# Refining a nanobody against a secreted Kitasatospora protein

The surface that this nanobody comes to cover is built from strands, helical segments and adjoining loops, and it mixes aromatic, aliphatic and charged side chains. It belongs to a secreted protein from Kitasatospora, and the sequence here may be just one domain of it.

Target sequence: MTTPLLLFVTLDGVNHPLASCRWVRYDPNGCATGSAPGTTAVDADTAATHFTSTRRDRAREHRRGVRYRLVALEEWREHVKPCLLGECTHQNAA

Starting nanobody: QVQLVESGGGLVQAEGSLRLSCLVSGDTSNVEAMGWYRQAPGKQREFVARITDDGKIKYADSVRGRFTISKDNSKKTLYLQMGSLQPEDTAVYYCRLAGLLVYWGQGTQVTVSS

Structure prediction before any mutation:
Amino acid sequence: MTTPLLLFVTLDGVNHPLASCRWVRYDPNGCATGSAPGTTAVDADTAATHFTSTRRDRAREHRRGVRYRLVALEEWREHVKPCLLGECTHQNAA
Amino acid sequence: QVQLVESGGGLVQAEGSLRLSCLVSGDTSNVEAMGWYRQAPGKQREFVARITDDGKIKYADSVRGRFTISKDNSKKTLYLQMGSLQPEDTAVYYCRLAGLLVYWGQGTQVTVSS
Repeated sequence: MTTPLLLFVTLDGVNHPLASCRWVRYDPNGCATGSAPGTTAVDADTAATHFTSTRRDRAREHRRGVRYRLVALEEWREHVKPCLLGECTHQNAA
Repeated sequence: QVQLVESGGGLVQAEGSLRLSCLVSGDTSNVEAMGWYRQAPGKQREFVARITDDGKIKYADSVRGRFTISKDNSKKTLYLQMGSLQPEDTAVYYCRLAGLLVYWGQGTQVTVSS
């Protein structure tokens, strides 16, 4: 049995455990429309494959303005999770 | 892939009770929240209730005190216990799951007669 490797990522100059981070799918208005654990992908292109399976559909959503970002736990709790719950005001703010 | 199937709707007299169920199938490893929404004829879909993965509950003001949301993780089922039903509660009720993506069920009709 092996000890799990603790991986860290630097976001905005601060180190975070990768396991505490989330990959977030954002629509063109900046609303969070999906999430996955930070450990599911090493970069945004790989993360996108977990949300949208075909290359054609990923290209379409990218052209439409869909983006994927890795976010730390604090941003997740304060800004992303409320949006996933339908409690954000992105359409009103835009 | 996730599928949501609502059941338990029907016709009920005012002041009556119903219990809605939403059976979840597929990969639920990334669930953040589940909830209920409703849409009456000619109106926009409106929020009813939701429960987060860590158990925090929110209700629309119009149903607070009359409706209770709950879940049974072992059965992968979300419930809405509806009491003191009024004709204004008549709508199609939808289950929603926010996880890898946002998913919706196809809905179950609730009709409350006076």

All structures and effects described here are predictions from a model, and none has been checked by experiment. Each round makes one or two swaps in the parent, meaning the best design so far. Residues are numbered sequentially along each chain, not by an antibody scheme, and belong to the nanobody unless assigned to the target. CDR1, CDR2 and CDR3 are the nanobody's binding loops.

## The CDR2 aspartates

Round 1 makes Asp54Pro in CDR2, and predicted affinity falls. Neither this variant nor the starting design can be placed reliably on the target, so contacts cannot explain the result. Proline removes a negative charge and restricts the backbone, and either change could matter.

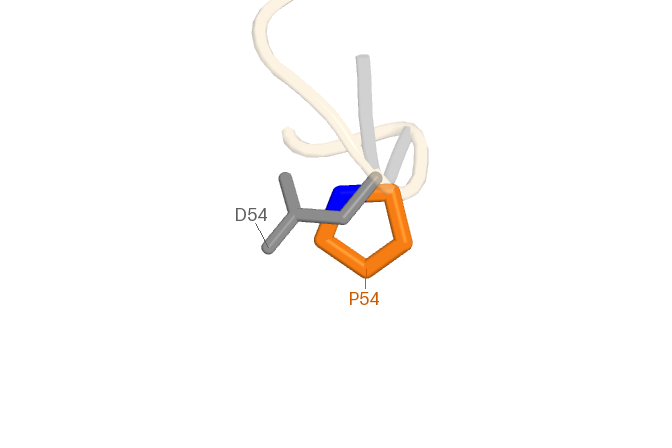
Asp54Pro, with the old binder laid onto the new pose, the old side chain gray and the new one orange; target residues are blue in close-ups, but none is near enough to appear here. These views use one predicted model apiece and draw its polar contacts as dashes; the text follows the consensus of the predictions, so the two can differ.

Round 2 tries Asp53Tyr next door, which is disfavored by the calculation. A small acid gives way to a large aromatic ring, but the binding geometry is still unresolved and offers no explanation. The starting design remains the parent.

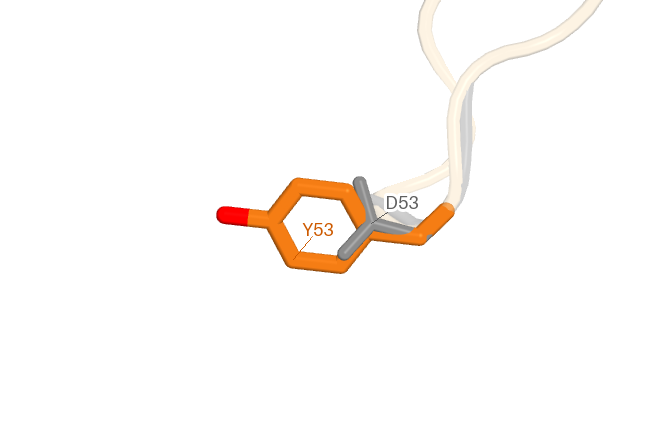
Asp53Tyr, with the old binder laid onto the new pose and no target residue close enough to draw.

## CDR3 and the target surface facing it

In round 3, Gly99Lys + Leu101Lys is predicted to be deleterious. The pair puts two long, positively charged side chains into CDR3. With no dependable model of the complex, neither can be singled out, and both are dropped.

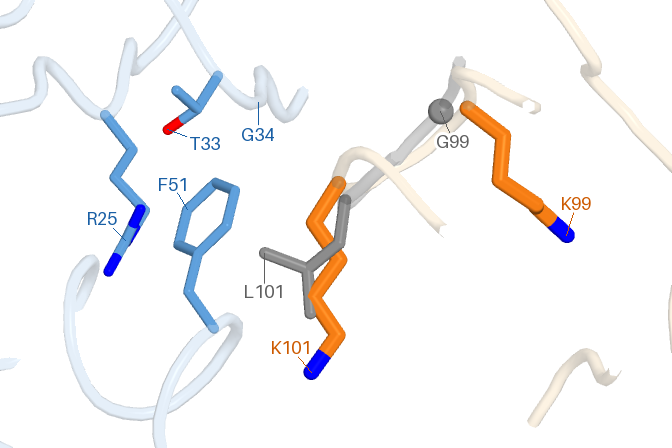
Gly99Lys + Leu101Lys, with target Arg25, Thr33, Gly34 and Phe51.

Round 4 makes Leu101His, and predicted affinity rises sharply. The nanobody now adopts a well-defined position, in which His101 rests against target Arg25 and hydrogen-bonds to the backbone of target Phe51. Histidine offers a compact, flat ring with polar nitrogens, whereas the leucine side chain cannot form hydrogen bonds. That combination of shape and polarity probably helps anchor the loop. This variant becomes the parent.

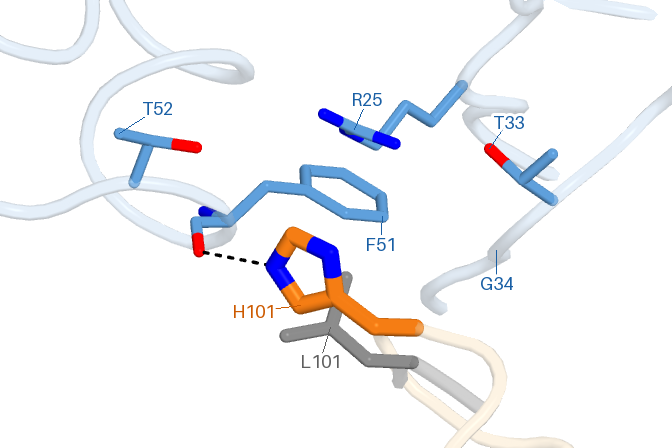
Leu101His, with target Arg25, Thr33, Gly34, Phe51 and Thr52.

With Leu100Ala in round 5, predicted binding is much weaker. The parent's Leu100 lies against target Phe51, and once it is cut back to a methyl group the complex is no longer modelled with confidence. Alanine is probably too short to supply the hydrophobic contact, so leucine stays.

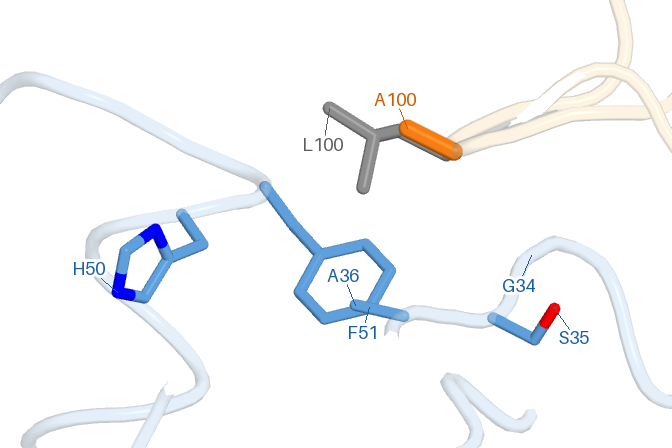
Leu100Ala, with target Gly34, Ser35, Ala36, His50 and Phe51.

Round 6 combines Arg50Tyr + Leu100Gly and is strongly disfavored by the calculation. In the parent, Arg50 of CDR2 forms a salt bridge with target Glu87, while Leu100 meets target Phe51. The variant gives up both the charge and the leucine side chain, and its placement becomes uncertain. Round 5 suggests that the loss at position 100 could be enough, leaving the cost of Arg50Tyr unknown. Neither swap is kept.

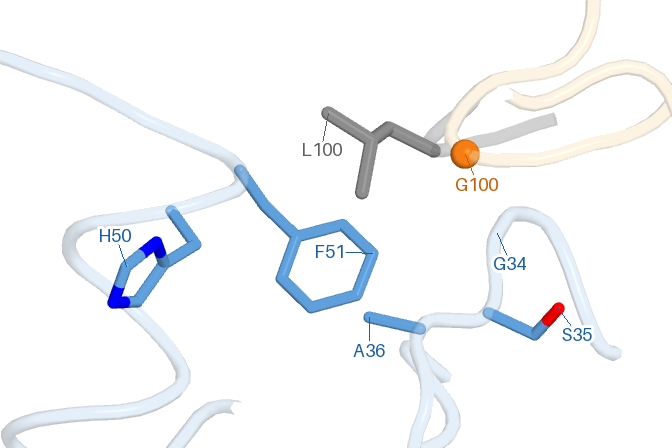
Leu100Gly, with target Gly34, Ser35, Ala36, His50 and Phe51.

Leu100Tyr, in round 7, is predicted to be neutral. Tyrosine keeps the contact with target Phe51 and also reaches target Ala36 and His50, while Asn30 gains a hydrogen bond to the backbone of target Ser35. The site appears to need a side chain of some bulk, but going beyond leucine brings no evident return. The parent keeps Leu100.

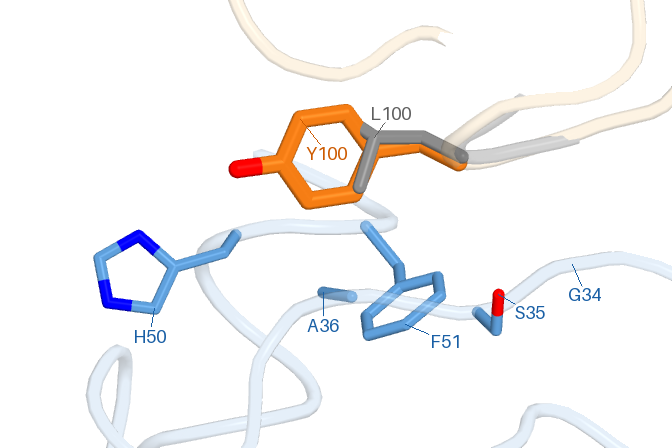
Leu100Tyr, with target Gly34, Ser35, Ala36, His50 and Phe51.

## The target helix around Lys81 and Leu85

Round 8 introduces Thr52Glu in CDR2, and the variant is expected to be a much stronger binder. Threonine sits against target Leu85. Glutamate preserves that contact and adds a salt bridge to target Lys81, and elsewhere Glu32 settles against target Leu84.

Glutamate seems well suited to a place where a leucine and a lysine lie one helical turn apart, since its methylene groups can touch the first while its carboxylate pairs with the second. The new parent carries Glu52 along with His101.

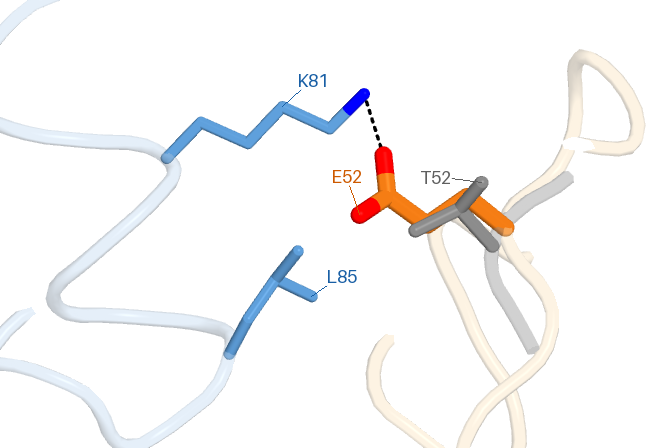
Thr52Glu, with target Lys81 and Leu85.

In round 9, Arg50Leu + Asp53Gly lowers predicted affinity. Leu50 still touches target Leu85, as arginine does, but cannot pair with target Glu87. Gly53 gives up the aspartate's salt bridge to target Lys81 and makes no lasting contact in its place. Lost charge pairing is a plausible cause, though the cost cannot be divided between the two swaps. The parent is unchanged.

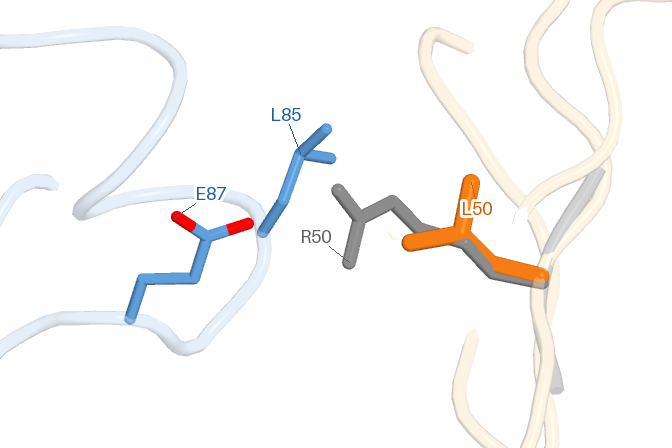
Arg50Leu, with target Leu85 and Glu87.

Round 10 places Arg96Tyr at the base of CDR3, and predicted binding is weaker. Arginine donates a hydrogen bond to the backbone of target Leu84, whereas tyrosine only grazes target Leu85. Glu52 gains packing against target Lys81, but Val102 loses its packing against target Thr33. A long, flexible donor probably reaches the backbone at this end of the helix more easily than a rigid ring can. Arg96 is retained.

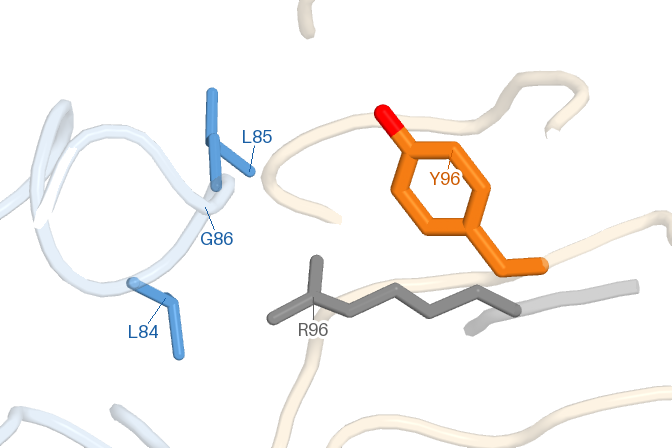
Arg96Tyr, with target Leu84, Leu85 and Gly86.

## The target strand from Thr33 to Pro37

Gly99Tyr, the CDR3 swap of round 11, is predicted to be highly deleterious. The main-chain hydrogen bond between position 99 and target Ser35 survives, and although Glu32 loses its contact with target Leu84, the contacts do not readily explain so large a drop. Glycine may permit a backbone shape or a close approach that larger residues hinder, which would also fit round 3. Gly99 stays.

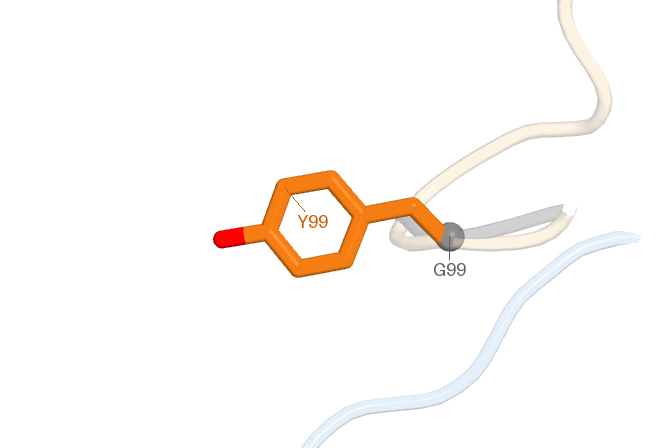
Gly99Tyr, with no target residue near enough to be shown.

Round 12 pairs Glu32Thr + Val102Ile, in CDR1 and CDR3, and is favored by the calculation. Like glutamate, Thr32 hydrogen-bonds to target Ser35 and lies against target Trp76. It gives up a salt bridge with target Arg22 and a contact with target Leu84, and touches target Lys81 instead. Ile102 keeps both the packing and the main-chain hydrogen bond that valine makes with target Thr33. Elsewhere, Glu52 gains packing against target Lys81, and Ala98 loses it against target Leu84.

A compact threonine may fit better, or isoleucine's extra carbon may fill space, but neither swap is tested alone. Both pass into the parent, showing that a design can lose a salt bridge and still gain predicted affinity.

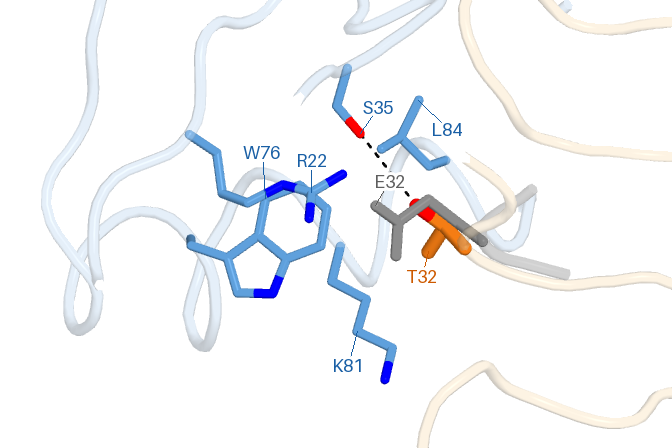
Glu32Thr, with target Arg22, Ser35, Trp76, Lys81 and Leu84.

After Asn30Thr in round 13, predicted affinity is about the same. In CDR1, asparagine only brushes target Arg22, Ser35, Ala36 and Pro37, while threonine sits more firmly against the last two. Its methyl group is a reasonable partner for these nonpolar residues, but the contact seems to count for little. The parent keeps Asn30.

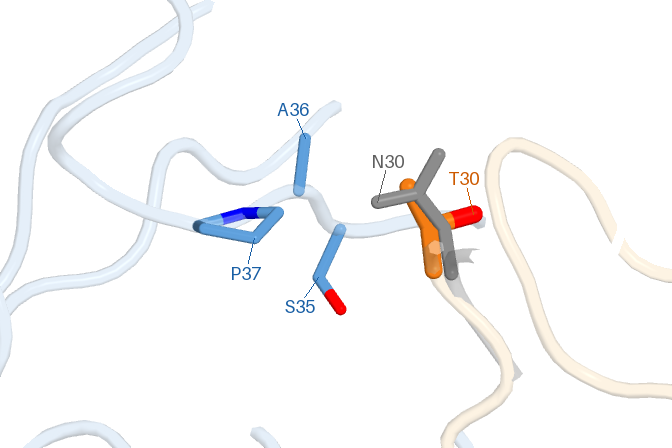
Asn30Thr, with target Ser35, Ala36 and Pro37.

Round 14 makes Leu100Phe + Ile102Thr, and the result is expected to be a weaker binder. Phe100 extends from target Phe51 to target Ala36 and His50. Thr102 keeps the main-chain bond to target Thr33 but trades packing for another hydrogen bond to that residue's backbone. Asn30 also gains hydrogen bonds to target Arg22 and the backbone of target Ser35.

Because the similar Tyr100 is neutral in an earlier parent, suspicion falls on the lost packing at position 102, though this remains an inference. New hydrogen bonds often yield little, since they replace bonds to water. Both swaps are discarded.

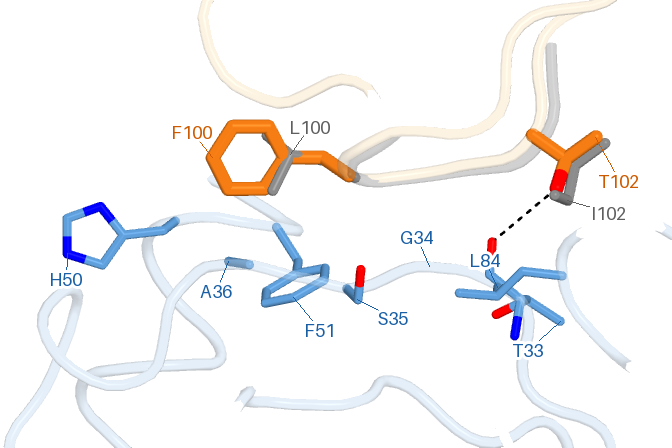
Leu100Phe + Ile102Thr, with target Thr33, Gly34, Ser35, Ala36, His50, Phe51 and Leu84.

## Around target Lys81 and Arg25

Round 15 tries Asp54Glu in CDR2, leaving predicted binding essentially unchanged. Either acid forms a salt bridge with target Lys81, although in the variant Glu52 no longer packs against that lysine. The flexible lysine can presumably meet a carboxylate at either length. Asp54 remains in the parent.

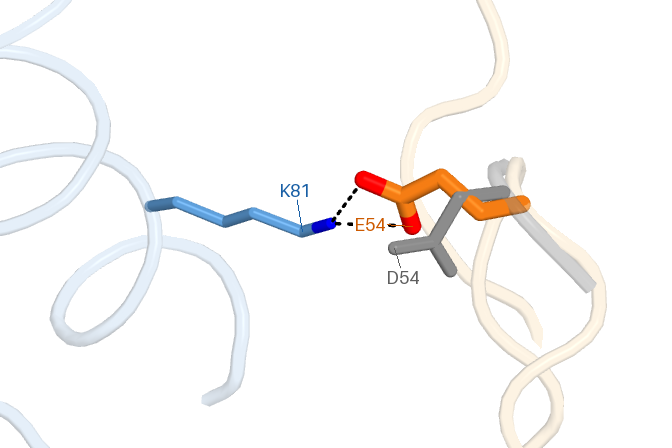
Asp54Glu, with target Lys81.

Round 16 makes His101Tyr in CDR3, and predicted affinity falls steeply. Tyrosine retains the contact with target Arg25 and the hydrogen bond to the backbone of target Phe51. It also adds packing against that phenylalanine and a hydrogen bond to target Thr52.

The losses lie elsewhere. Ile102 gives up both its main-chain bond and its packing with target Thr33, and framework Tyr37 loses its hydrogen bond to the backbone of target Leu85. The larger ring may win its local contacts by shifting the rest of the nanobody. His101 is kept.

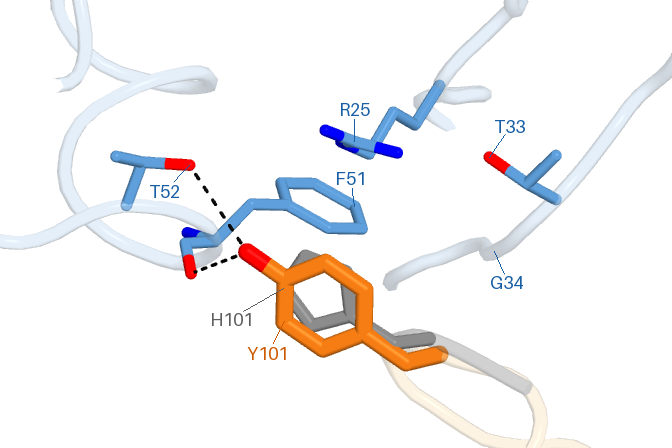
His101Tyr, with target Arg25, Thr33, Gly34, Phe51 and Thr52.

## The whole interface

The best design carries Glu32Thr + Thr52Glu + Leu101His + Val102Ile. Its interface is modelled with confidence, and it is expected to be a far stronger binder than the starting nanobody.

Final nanobody: QVQLVESGGGLVQAEGSLRLSCLVSGDTSNVTAMGWYRQAPGKQREFVARIEDDGKIKYADSVRGRFTISKDNSKKTLYLQMGSLQPEDTAVYYCRLAGLHIYWGQGTQVTVSS

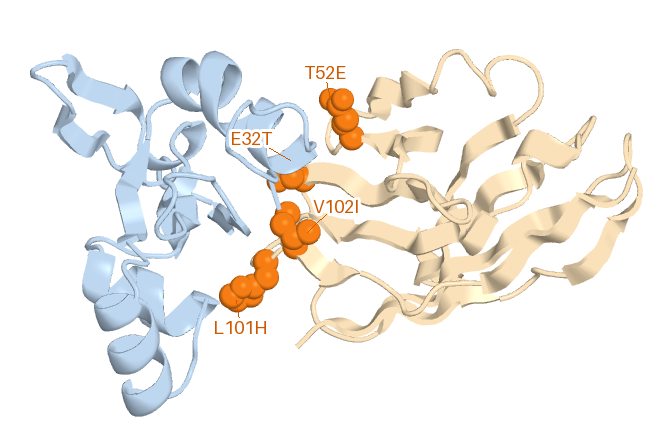
The final complex, with the target pale blue, the nanobody pale orange and the side chains that differ from the start as orange spheres.

Along the target's strands and around its Phe51, the predictions favor a closely fitted CDR3. Position 101 does best with histidine, compact and able to hydrogen-bond, and much less well with leucine or tyrosine. Position 100 needs hydrophobic bulk, which leucine or tyrosine supplies. Gly99 and Ile102 pair with the target's backbone, and the preferred combination has glycine at 99, a branched aliphatic residue at 102 and threonine at 32, the last two having been tested together.

Around the target's helix, the predictions favor complementary charges. Glu52, the clearest gain here, joins Asp53 and Asp54 around target Lys81, and either acid serves at 54. Arg50 and Lys58 pair with target Glu87, while Arg96 and Tyr37 hydrogen-bond to the backbone of target Leu84 and Leu85, respectively. The roles of Lys58 and Tyr37 rest on the modelled structure alone.

The calculations argue against shrinking position 100, putting tyrosine at 96, 99 or 101, and stripping charges from CDR2. On this target, extra contacts at one residue do not by themselves raise predicted affinity, so each swap is best judged by what happens across the whole interface.